# Tuning a minibinder against an Acidiplasma dehydrogenase

The target is a dehydrogenase from Acidiplasma, possibly a single domain of it. The site is a largely helical surface where aromatic and aliphatic side chains lie among many acidic ones.

Target sequence: MDEKTRKSETALYINELLQMNQNEIEKIMRDMIIEMRKATDENYVNFCITVFKVISEMDGDKIRDYLNLRVKANMDLPEMIRDRDLKMMEKALAAAPDDVIQKISKYMPNF

Starting design, a 64-residue minibinder: EEEEEEEEEELEEVVEEVADELPDEFDGFSKHLIIILYLFEKLVFGVDPEMFVRILRSIVPRRQ

A model of the two together, with the target as the first chain:
């Protein structure tokens, strides 16, 4: 899948996700992180980077809401799954474009 | 532009095929959720529409 298609489909995914209420969004995020146990580190990190690129183009309120729910979903997971998720997110933050990180870092709750 | 129409047609086909297989009494599976799950599986695992239907069938039948 090329990068243009990946970003477009990631935007579709996020837009559909954000139409749900916050409790449902958090539950879906939890289930997706659990499912990502099956993903390679490369695929996991690449997905997170693309999500950051997409949300960086959204209103700040939506960036904040997404990131708050994403962190909360991580905190409710078993330790091994939670710890890998944190490591993959750190790698994605380190690898993402600087302008994307500058935009979203204002809304990071505890990173 | 023609590539975008092809993607929408594939997404619509997957959604309709999955909806046909779900029981009338949903367990919280909306069309929004089906779209979310499909896009996630495609983006992270490269799952095609046929494999996605198989994955959903493995999850849904647990209710029987």
């Amino acid at each position: 899948m090329d990068e243009k298609t990946r970003k477009s489909e990631t935007a579709l995914y996020i837009n559909e996700l954000l139409q749900m209420n916050q409790n449902e969004i958090e539950k879906i995020m939890r289930d997706m992180i659990i499912e990502m146990r099956k993903a390679t580190d490369e695929n996991y990190v690449n997905f997170c980077i693309t999500v950051f690129k997409v949300i960086s183009e959204m209103d700040g309120d939506k960036i904040r809401d997404y990131l708050n729910l994403r962190v909360k979903a991580n905190m409710d997971l078993p330790e091994m799954i939670r710890d890998r998720d944190l490591k993959m997110m750190e790698k994605a933050l380190a690898a993402a474009p600087d302008d994307v990180i500058q935009k979203i870092s204002k809304y990071m709750p505890n990173f | 532009e023609e590539e975008e129409e092809e993607e929408e047609e594939e997404l619509e086909e997957v959604v309709e095929e999955v909806a046909d297989e779900l029981p009338d009494e949903f367990d919280g599976f909306s069309k929004h959720l089906i779209i979310i799950l499909y896009l996630f599986e495609k983006l992270v695992f490269g799952v095609d529409p046929e494999m996605f239907v198989r994955i959903l069938r493995s999850i849904v039948p647990r209710r029987q």

The binder initially meets the site mainly through helix 3, whose Ile36, Leu39 and Phe40 gather around target Tyr13. Every structure here is predicted, and every reported effect rests on a computed assessment of the interface, not a measurement. Each trial edits the best binder so far, called the incumbent, and is compared with it.

## Trial 1

What happens with Glu7Gln in helix 1 and Phe40Arg in helix 3?

Result: The modelled interface deteriorates sharply, and the binder cannot be placed reliably. Binder Glu7 only grazes target Thr5, whereas Phe40 nestles among target Tyr13, Met32, Glu35, Met36 and Phe47. Burying a charge in that mostly nonpolar pocket is the likelier cause.

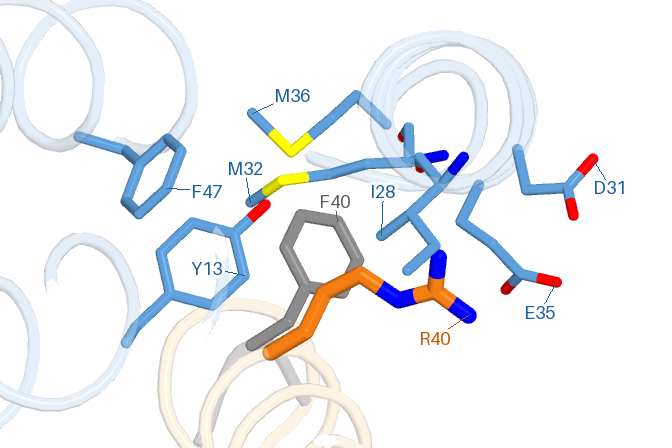
Phe40Arg near target Tyr13, Met32, Met36 and Phe47, with the old side chain gray, the new one orange and target residues blue. Throughout, dashed lines are the polar contacts of just the one model drawn; the text follows the consensus of the predictions, so the two can differ.

## Trial 2

How does helix 3 respond to Leu39Gly and Leu43Phe?

Result: Predicted affinity is much lower, with no dependable pose. In the incumbent, Leu39 rests on target Leu12 and Tyr13, and Leu43 on target Arg6, Glu9, Thr10 and Phe47. Glycine removes packing and can loosen a helix, while phenylalanine may crowd a space that fits leucine.

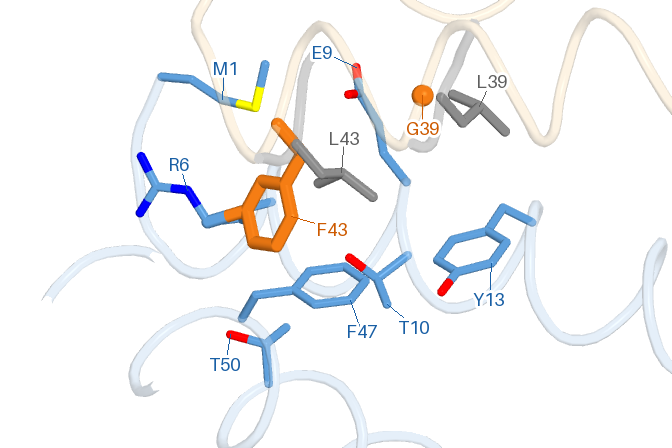
Leu39Gly and Leu43Phe near target Arg6, Glu9, Tyr13 and Phe47.

## Trial 3

What follows from Leu33Glu and Ile36Ala, earlier in the same helix?

Result: The modelled interface improves, and this design becomes the incumbent. Glu33 keeps the leucine's contact with target Ile28 and adds target Met20 and Glu24, despite sharing the latter's charge. Ala36 only brushes target Tyr13, Glu16, Leu17 and Met20, where isoleucine packed.

Elsewhere, binder Ser30 gains a hydrogen bond to target Glu24, and binder Val14 and Val15 reach target Leu12, though binder Val44 loses its backbone hydrogen bond to target Asn43. The smaller side chain may let the binder settle differently, but neither edit is tested alone.

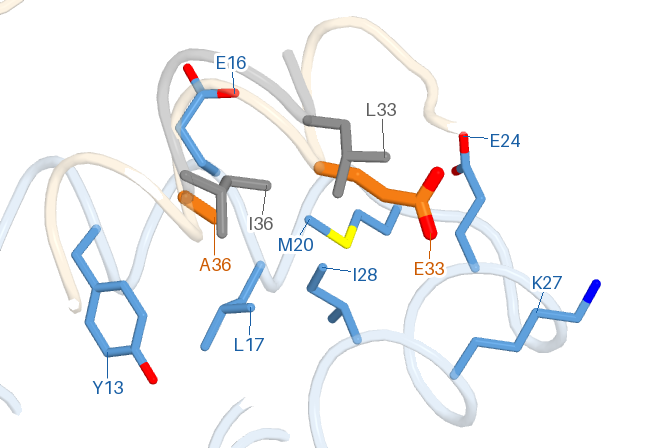
Leu33Glu and Ile36Ala near target Tyr13, Met20, Glu24 and Ile28.

## Trial 4

Where do Glu33Lys and Ile35Tyr, both in helix 3, take the new incumbent?

Result: Predicted affinity is far lower, and the binder's placement becomes uncertain. Lysine might be expected to suit nearby target Glu24 better than glutamate does. However, binder Ile35 lies against target Glu16, and a bulky ring there could outweigh any benefit from the charge reversal.

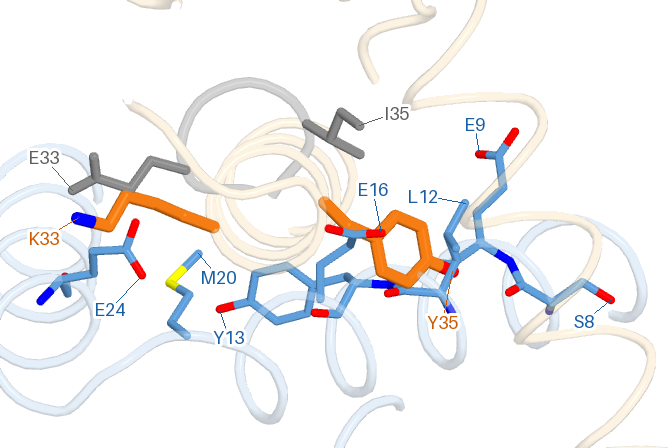
Glu33Lys and Ile35Tyr, laid onto the earlier design's pose, near target Leu12, Glu16 and Glu24.

## Trial 5

What do the helix 3 edits Phe40Tyr and Lys42Phe do?

Result: The modelled interface deteriorates severely, leaving no trustworthy pose. Tyrosine adds a hydroxyl to the ring that sits by target Met32, Met36 and Phe47, where it may lack room or a partner. Phenylalanine, meanwhile, cannot reproduce the salt bridge from binder Lys42 to target Glu9. Either change could be responsible.

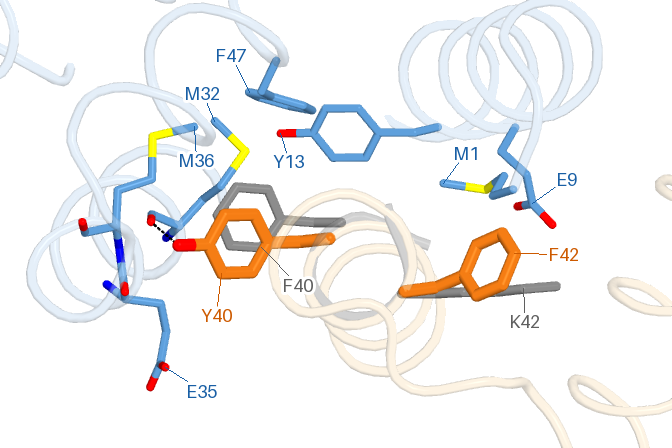
Phe40Tyr and Lys42Phe near target Glu9, Tyr13, Met36 and Phe47.

## Trial 6

How does the binder fare with Glu1Asp at its N-terminus, Leu39Ser in helix 3 and Arg63Val in helix 4?

Result: Its predicted affinity is much lower, and no convincing complex emerges. Binder Glu1 has no stable contact to lose. Leu39, however, covers target Glu9, Leu12 and Tyr13, and binder Arg63 forms a salt bridge with target Asp31. Giving up that packing and charge pairing plausibly explains the drop.

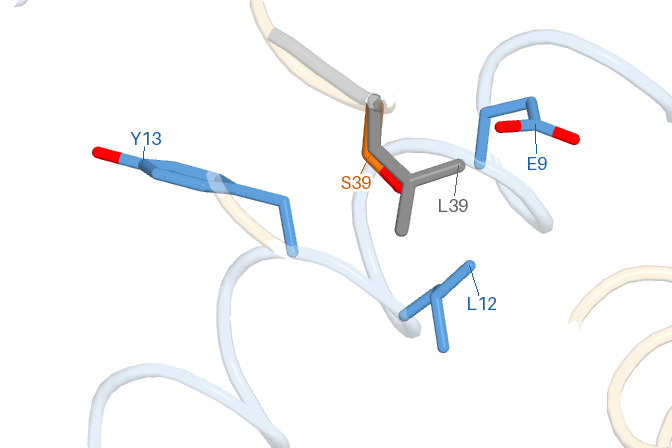
Leu39Ser beside target Glu9, Leu12 and Tyr13.

## Trial 7

What comes of Glu2Met and Glu3Thr in the N-terminal loop, with Glu17Trp in helix 1?

Result: The modelled interface improves greatly, and all three edits pass into a new incumbent. None of the old glutamates holds a steady contact, and among their replacements only Met2 even skims target Thr5 and Glu9. Binder Glu7 gains a hydrogen bond to target Ser8, while binder Val14 and Val15 leave target Leu12.

These contacts do not explain so large a gain. One possibility is that a less negative binder meets less repulsion from this acidic surface.

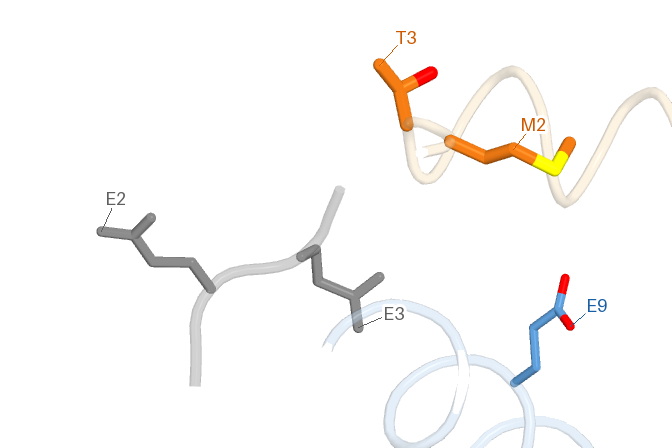
Glu2Met and Glu3Thr near target Glu9, with the old binder laid onto the new pose.

## Trial 8

What is the effect of Glu4Leu and Glu7Val in helix 1?

Result: Predicted affinity is essentially unchanged, so the incumbent stays. Leu4 reaches target Leu12, which the glutamate did not. Val7 packs against target Glu9 and Leu12, removing a like-charge pairing but also the hydrogen bond to target Ser8. Gains and losses may cancel.

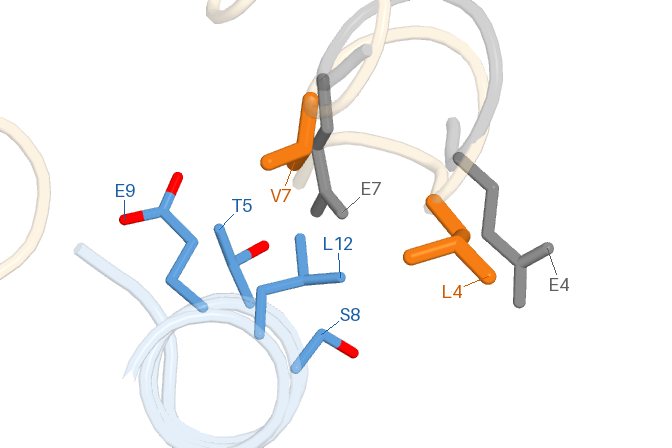
Glu4Leu and Glu7Val near target Ser8, Glu9 and Leu12.

## Trial 9

What if Glu7Val comes with its helix 1 neighbour Glu8Arg?

Result: The modelled interface deteriorates badly, with no reliable placement. Since Glu7Val is tolerated in trial 8, suspicion falls on Glu8Arg or the combination. Binder Glu8 has no lasting target contact in the incumbent, so the contacts leave the cause open.

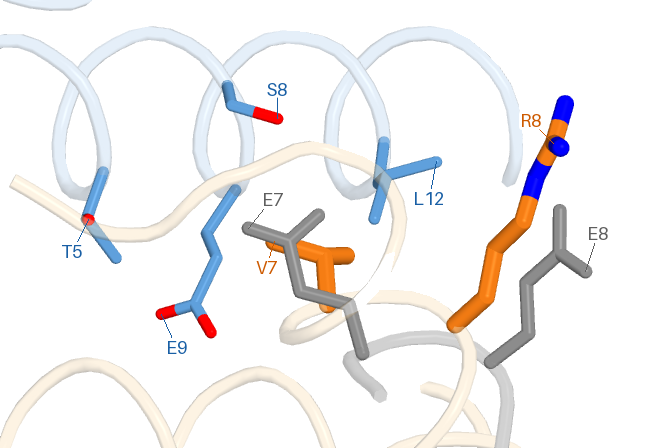
Glu7Val and Glu8Arg, laid onto the earlier design's pose, near target Ser8, Glu9 and Leu12.

## Trial 10

How do Glu4Leu and Leu11Ala in helix 1 combine with Phe40Ala in helix 3?

Result: Predicted affinity is far lower. Leu4 again meets target Leu12, while binder position 11 loses its faint contact with that residue. Ala40 retains target Tyr13 and Met32 but no longer reaches target Glu35, Met36 or Phe47. An underfilled pocket seems the main cost.

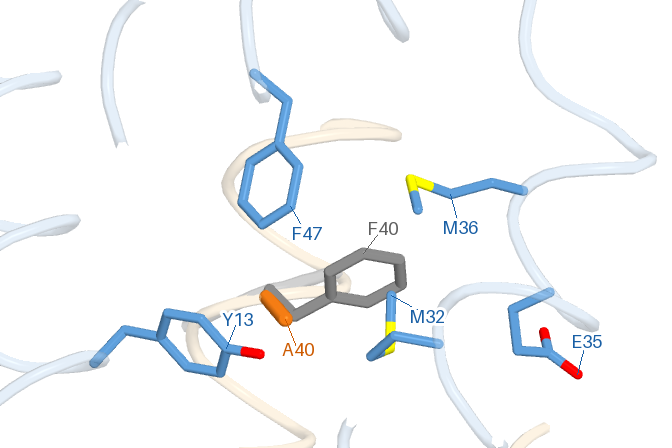
Phe40Ala among target Tyr13, Met32, Glu35, Met36 and Phe47.

## Trial 11

What do Leu39His in helix 3 and Arg63Tyr in helix 4 bring?

Result: The modelled interface deteriorates greatly. His39 stays on target Leu12 and Tyr13 and hydrogen bonds to target Glu9. Binder Tyr63 exchanges the salt bridge with target Asp31 for hydrogen bonds to that residue and the backbone of target Lys27. New hydrogen bonds must compete with water, and these may not repay the loss of a nonpolar side chain and a charge pair.

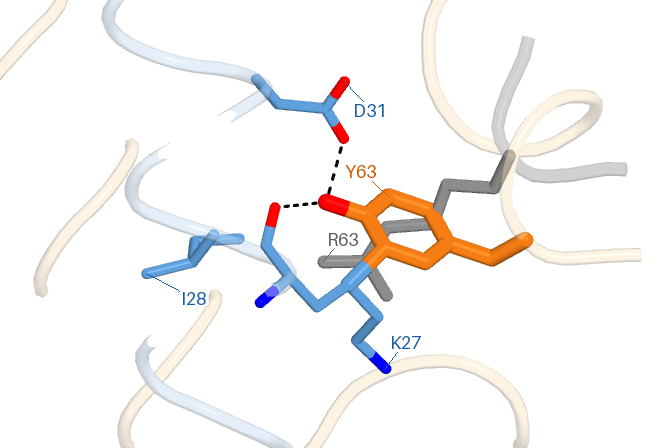
Arg63Tyr beside target Lys27, Ile28 and Asp31.

## Trial 12

How do the same positions take Leu39Phe and Arg63Lys?

Result: Predicted affinity is again much lower. Phe39 touches target Glu9 and Leu12 but loses target Tyr13. Binder Lys63, although still positive, keeps none of arginine's contacts with target Lys27 and Asp31. Shape and reach appear to matter even when the chemical class is preserved.

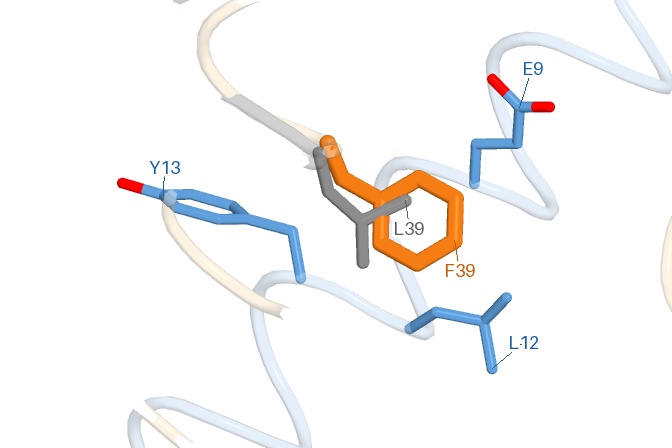
Leu39Phe beside target Glu9, Leu12 and Tyr13.

## Trial 13

What happens when Glu7Leu in helix 1 joins His32Lys and Glu41Leu in helix 3?

Result: The modelled interface deteriorates sharply, and the binder shifts. Leu7 loses the hydrogen bond to target Ser8. Binder position 32 abandons target Glu16, Gln19 and Met20 for a salt bridge with target Glu9. Binder position 41, formerly near target Glu35, lands on target Tyr66. These new contacts probably reflect a displaced, poorer fit.

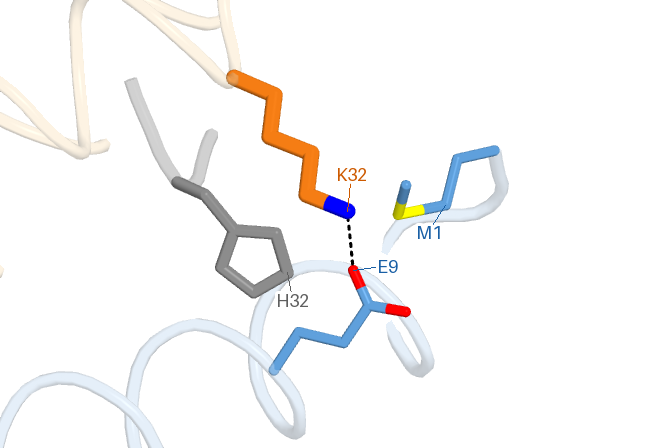
His32Lys near target Met1 and Glu9, with the old binder laid onto the new pose.

## Trial 14

What do Leu11Ala, Phe40Ala and Pro61Ala do across helices 1, 3 and 4?

Result: Predicted affinity is lower. Neither Ala11 nor Ala61 steadily touches the target, and Ala40 again keeps only target Tyr13 and Met32, suggesting the same underfilled pocket. Binder Leu37 and Glu41 pick up target Met32. The drop is milder than in trial 10, for reasons the contacts do not settle.

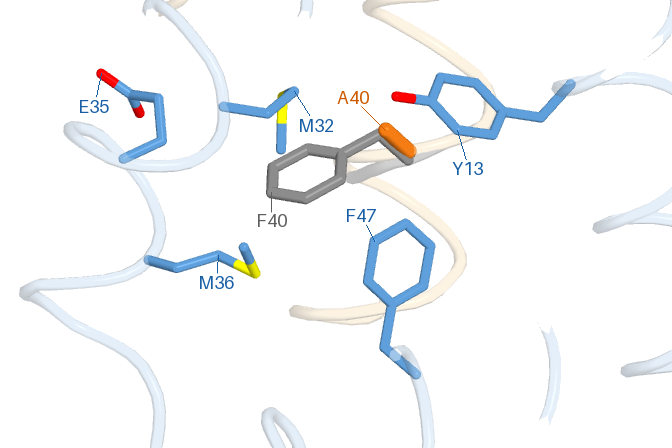
Phe40Ala with target Tyr13, Met32, Met36 and Phe47.

## Trial 15

How does Phe26Val in helix 2 play out alongside Ile35Val and Phe40Ala in helix 3?

Result: The modelled interface deteriorates severely, and the pose is no longer credible. The helix 3 edits shorten the side chain against target Glu16 and remove the ring from the pocket. Binder Phe26 has no regular target contact, but may support the binder's own fold.

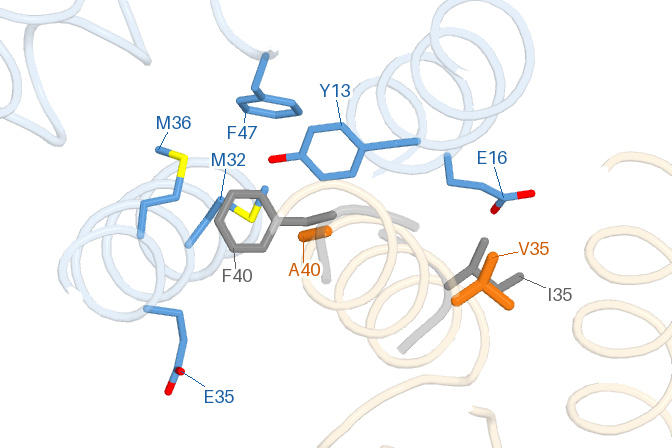
Ile35Val and Phe40Ala near target Tyr13, Glu16, Met32 and Phe47.

## Trial 16

What follows from Leu39Ser in helix 3 and Ile59Asp in helix 4?

Result: The pair gives a far lower predicted affinity. Ser39 keeps target Tyr13 but lets go of target Glu9 and Leu12. Binder Asp59 loses the isoleucine's packing against target Asp31 and Glu35, whose negative charges probably repel it.

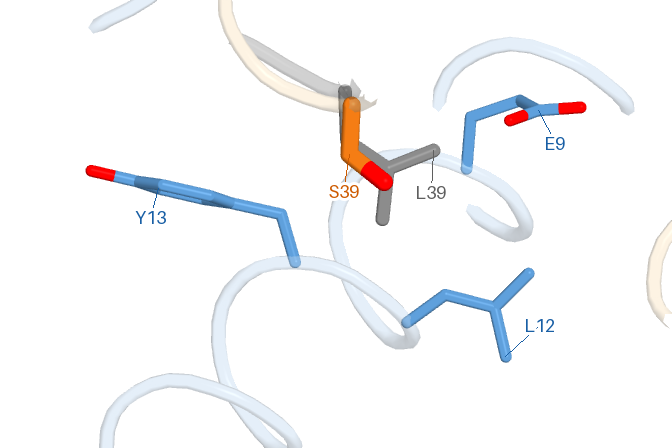
Leu39Ser with target Glu9, Leu12 and Tyr13.

## Trial 17

How does helix 4 respond to Ile55Arg and Ile59Arg?

Result: The modelled interface deteriorates greatly. In the incumbent, Ile55 grazes target Glu35, and Ile59 lies against target Asp31 and Glu35. Neither arginine finds a steady partner, despite carrying the opposite charge. Compact packing seems to suit this spot better than long, charged side chains.

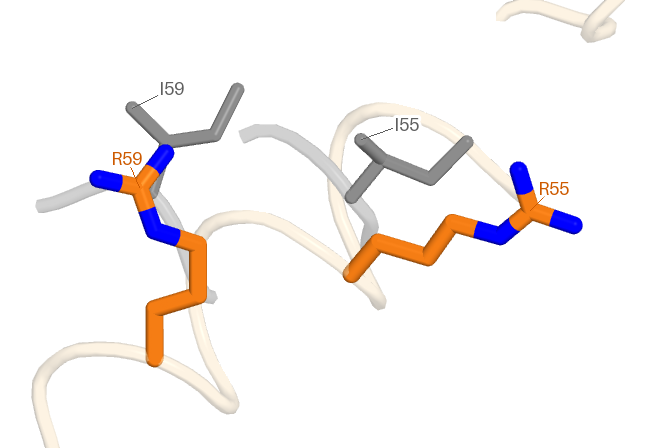
Ile55Arg and Ile59Arg, with the old binder laid onto the new pose and no target residue close enough to draw.

## Trial 18

What do Glu33Asp and Phe45Ile do toward opposite ends of helix 3?

Result: Predicted affinity is much lower. Asp33 keeps target Ile28 and remains near the like charge of target Glu24, but no longer packs against it. Binder Ser30 also loses its hydrogen bond there. Ile45 retains target Lys38 but loses target Glu35 and Ala39. Both replacements may simply be too short.

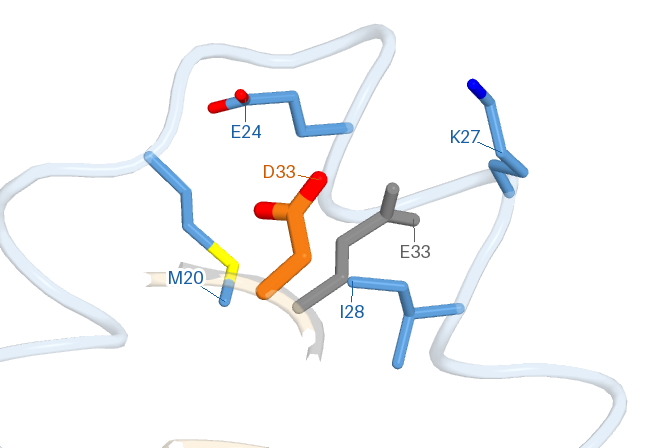
Glu33Asp near target Met20, Glu24, Lys27 and Ile28.

## Trial 19

What comes of Ala36Ser and Glu41Arg in helix 3?

Result: The modelled interface deteriorates. Ser36 stays on target Tyr13 and adds a hydrogen bond to the backbone of target Leu17. Arg41 trades a like-charge pairing with target Glu35 for a salt bridge to target Asp31. Yet binder Ser30 and Glu33 lose their hold on target Glu24, and binder Arg62 leaves target Ile34, losses that may outweigh the local gains.

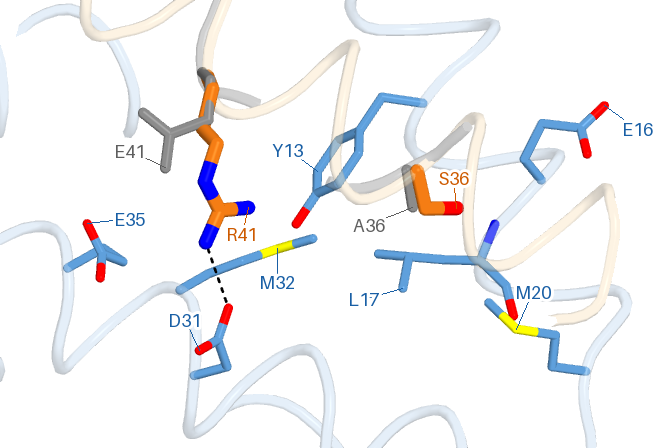
Ala36Ser and Glu41Arg near target Tyr13, Leu17, Asp31 and Glu35.

## What this target wants

The best design is the incumbent from trial 7, carrying Glu2Met, Glu3Thr, Glu17Trp, Leu33Glu and Ile36Ala. Its interface is confidently modelled, and its predicted affinity is far higher than the starting design's.

Final sequence: EMTEEEEEEELEEVVEWVADELPDEFDGFSKHEIIALYLFEKLVFGVDPEMFVRILRSIVPRRQ

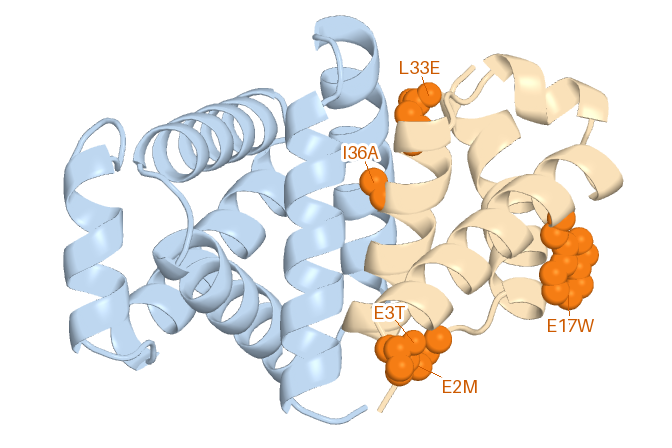
The final complex, with the target pale blue, the binder pale orange and side chains that differ from the start as orange spheres.

The predictions favor a closely fitted nonpolar face on binder helix 3. Phenylalanine at 40 fills the pocket of target Tyr13, Met32, Met36 and Phe47, and leucine at 39 covers target Leu12 and Tyr13. Every variant replacing either fares worse, though always in company with other edits. Binder Ile35, Leu43, Val44 and Phe45 extend this face, and a small alanine at 36 is favored together with glutamate at 33.

Around that core, the favored design hydrogen bonds through Ser30 to target Glu24 and through His32 to target Glu16. Its Lys42, Arg62 and Arg63 pair with target Glu9, Glu35 and Asp31, respectively, while binder Ile59 supplies compact packing. The predictions also favor jointly replacing the binder's glutamates at 2, 3 and 17 with uncharged residues, although removing more glutamates brings no further gain in these trials.

They argue against polar, charged or undersized side chains at binder positions 39 and 40, a ring at 39, and either charge at 59. They also discourage adding a hydrogen bond or salt bridge at the expense of the existing fit.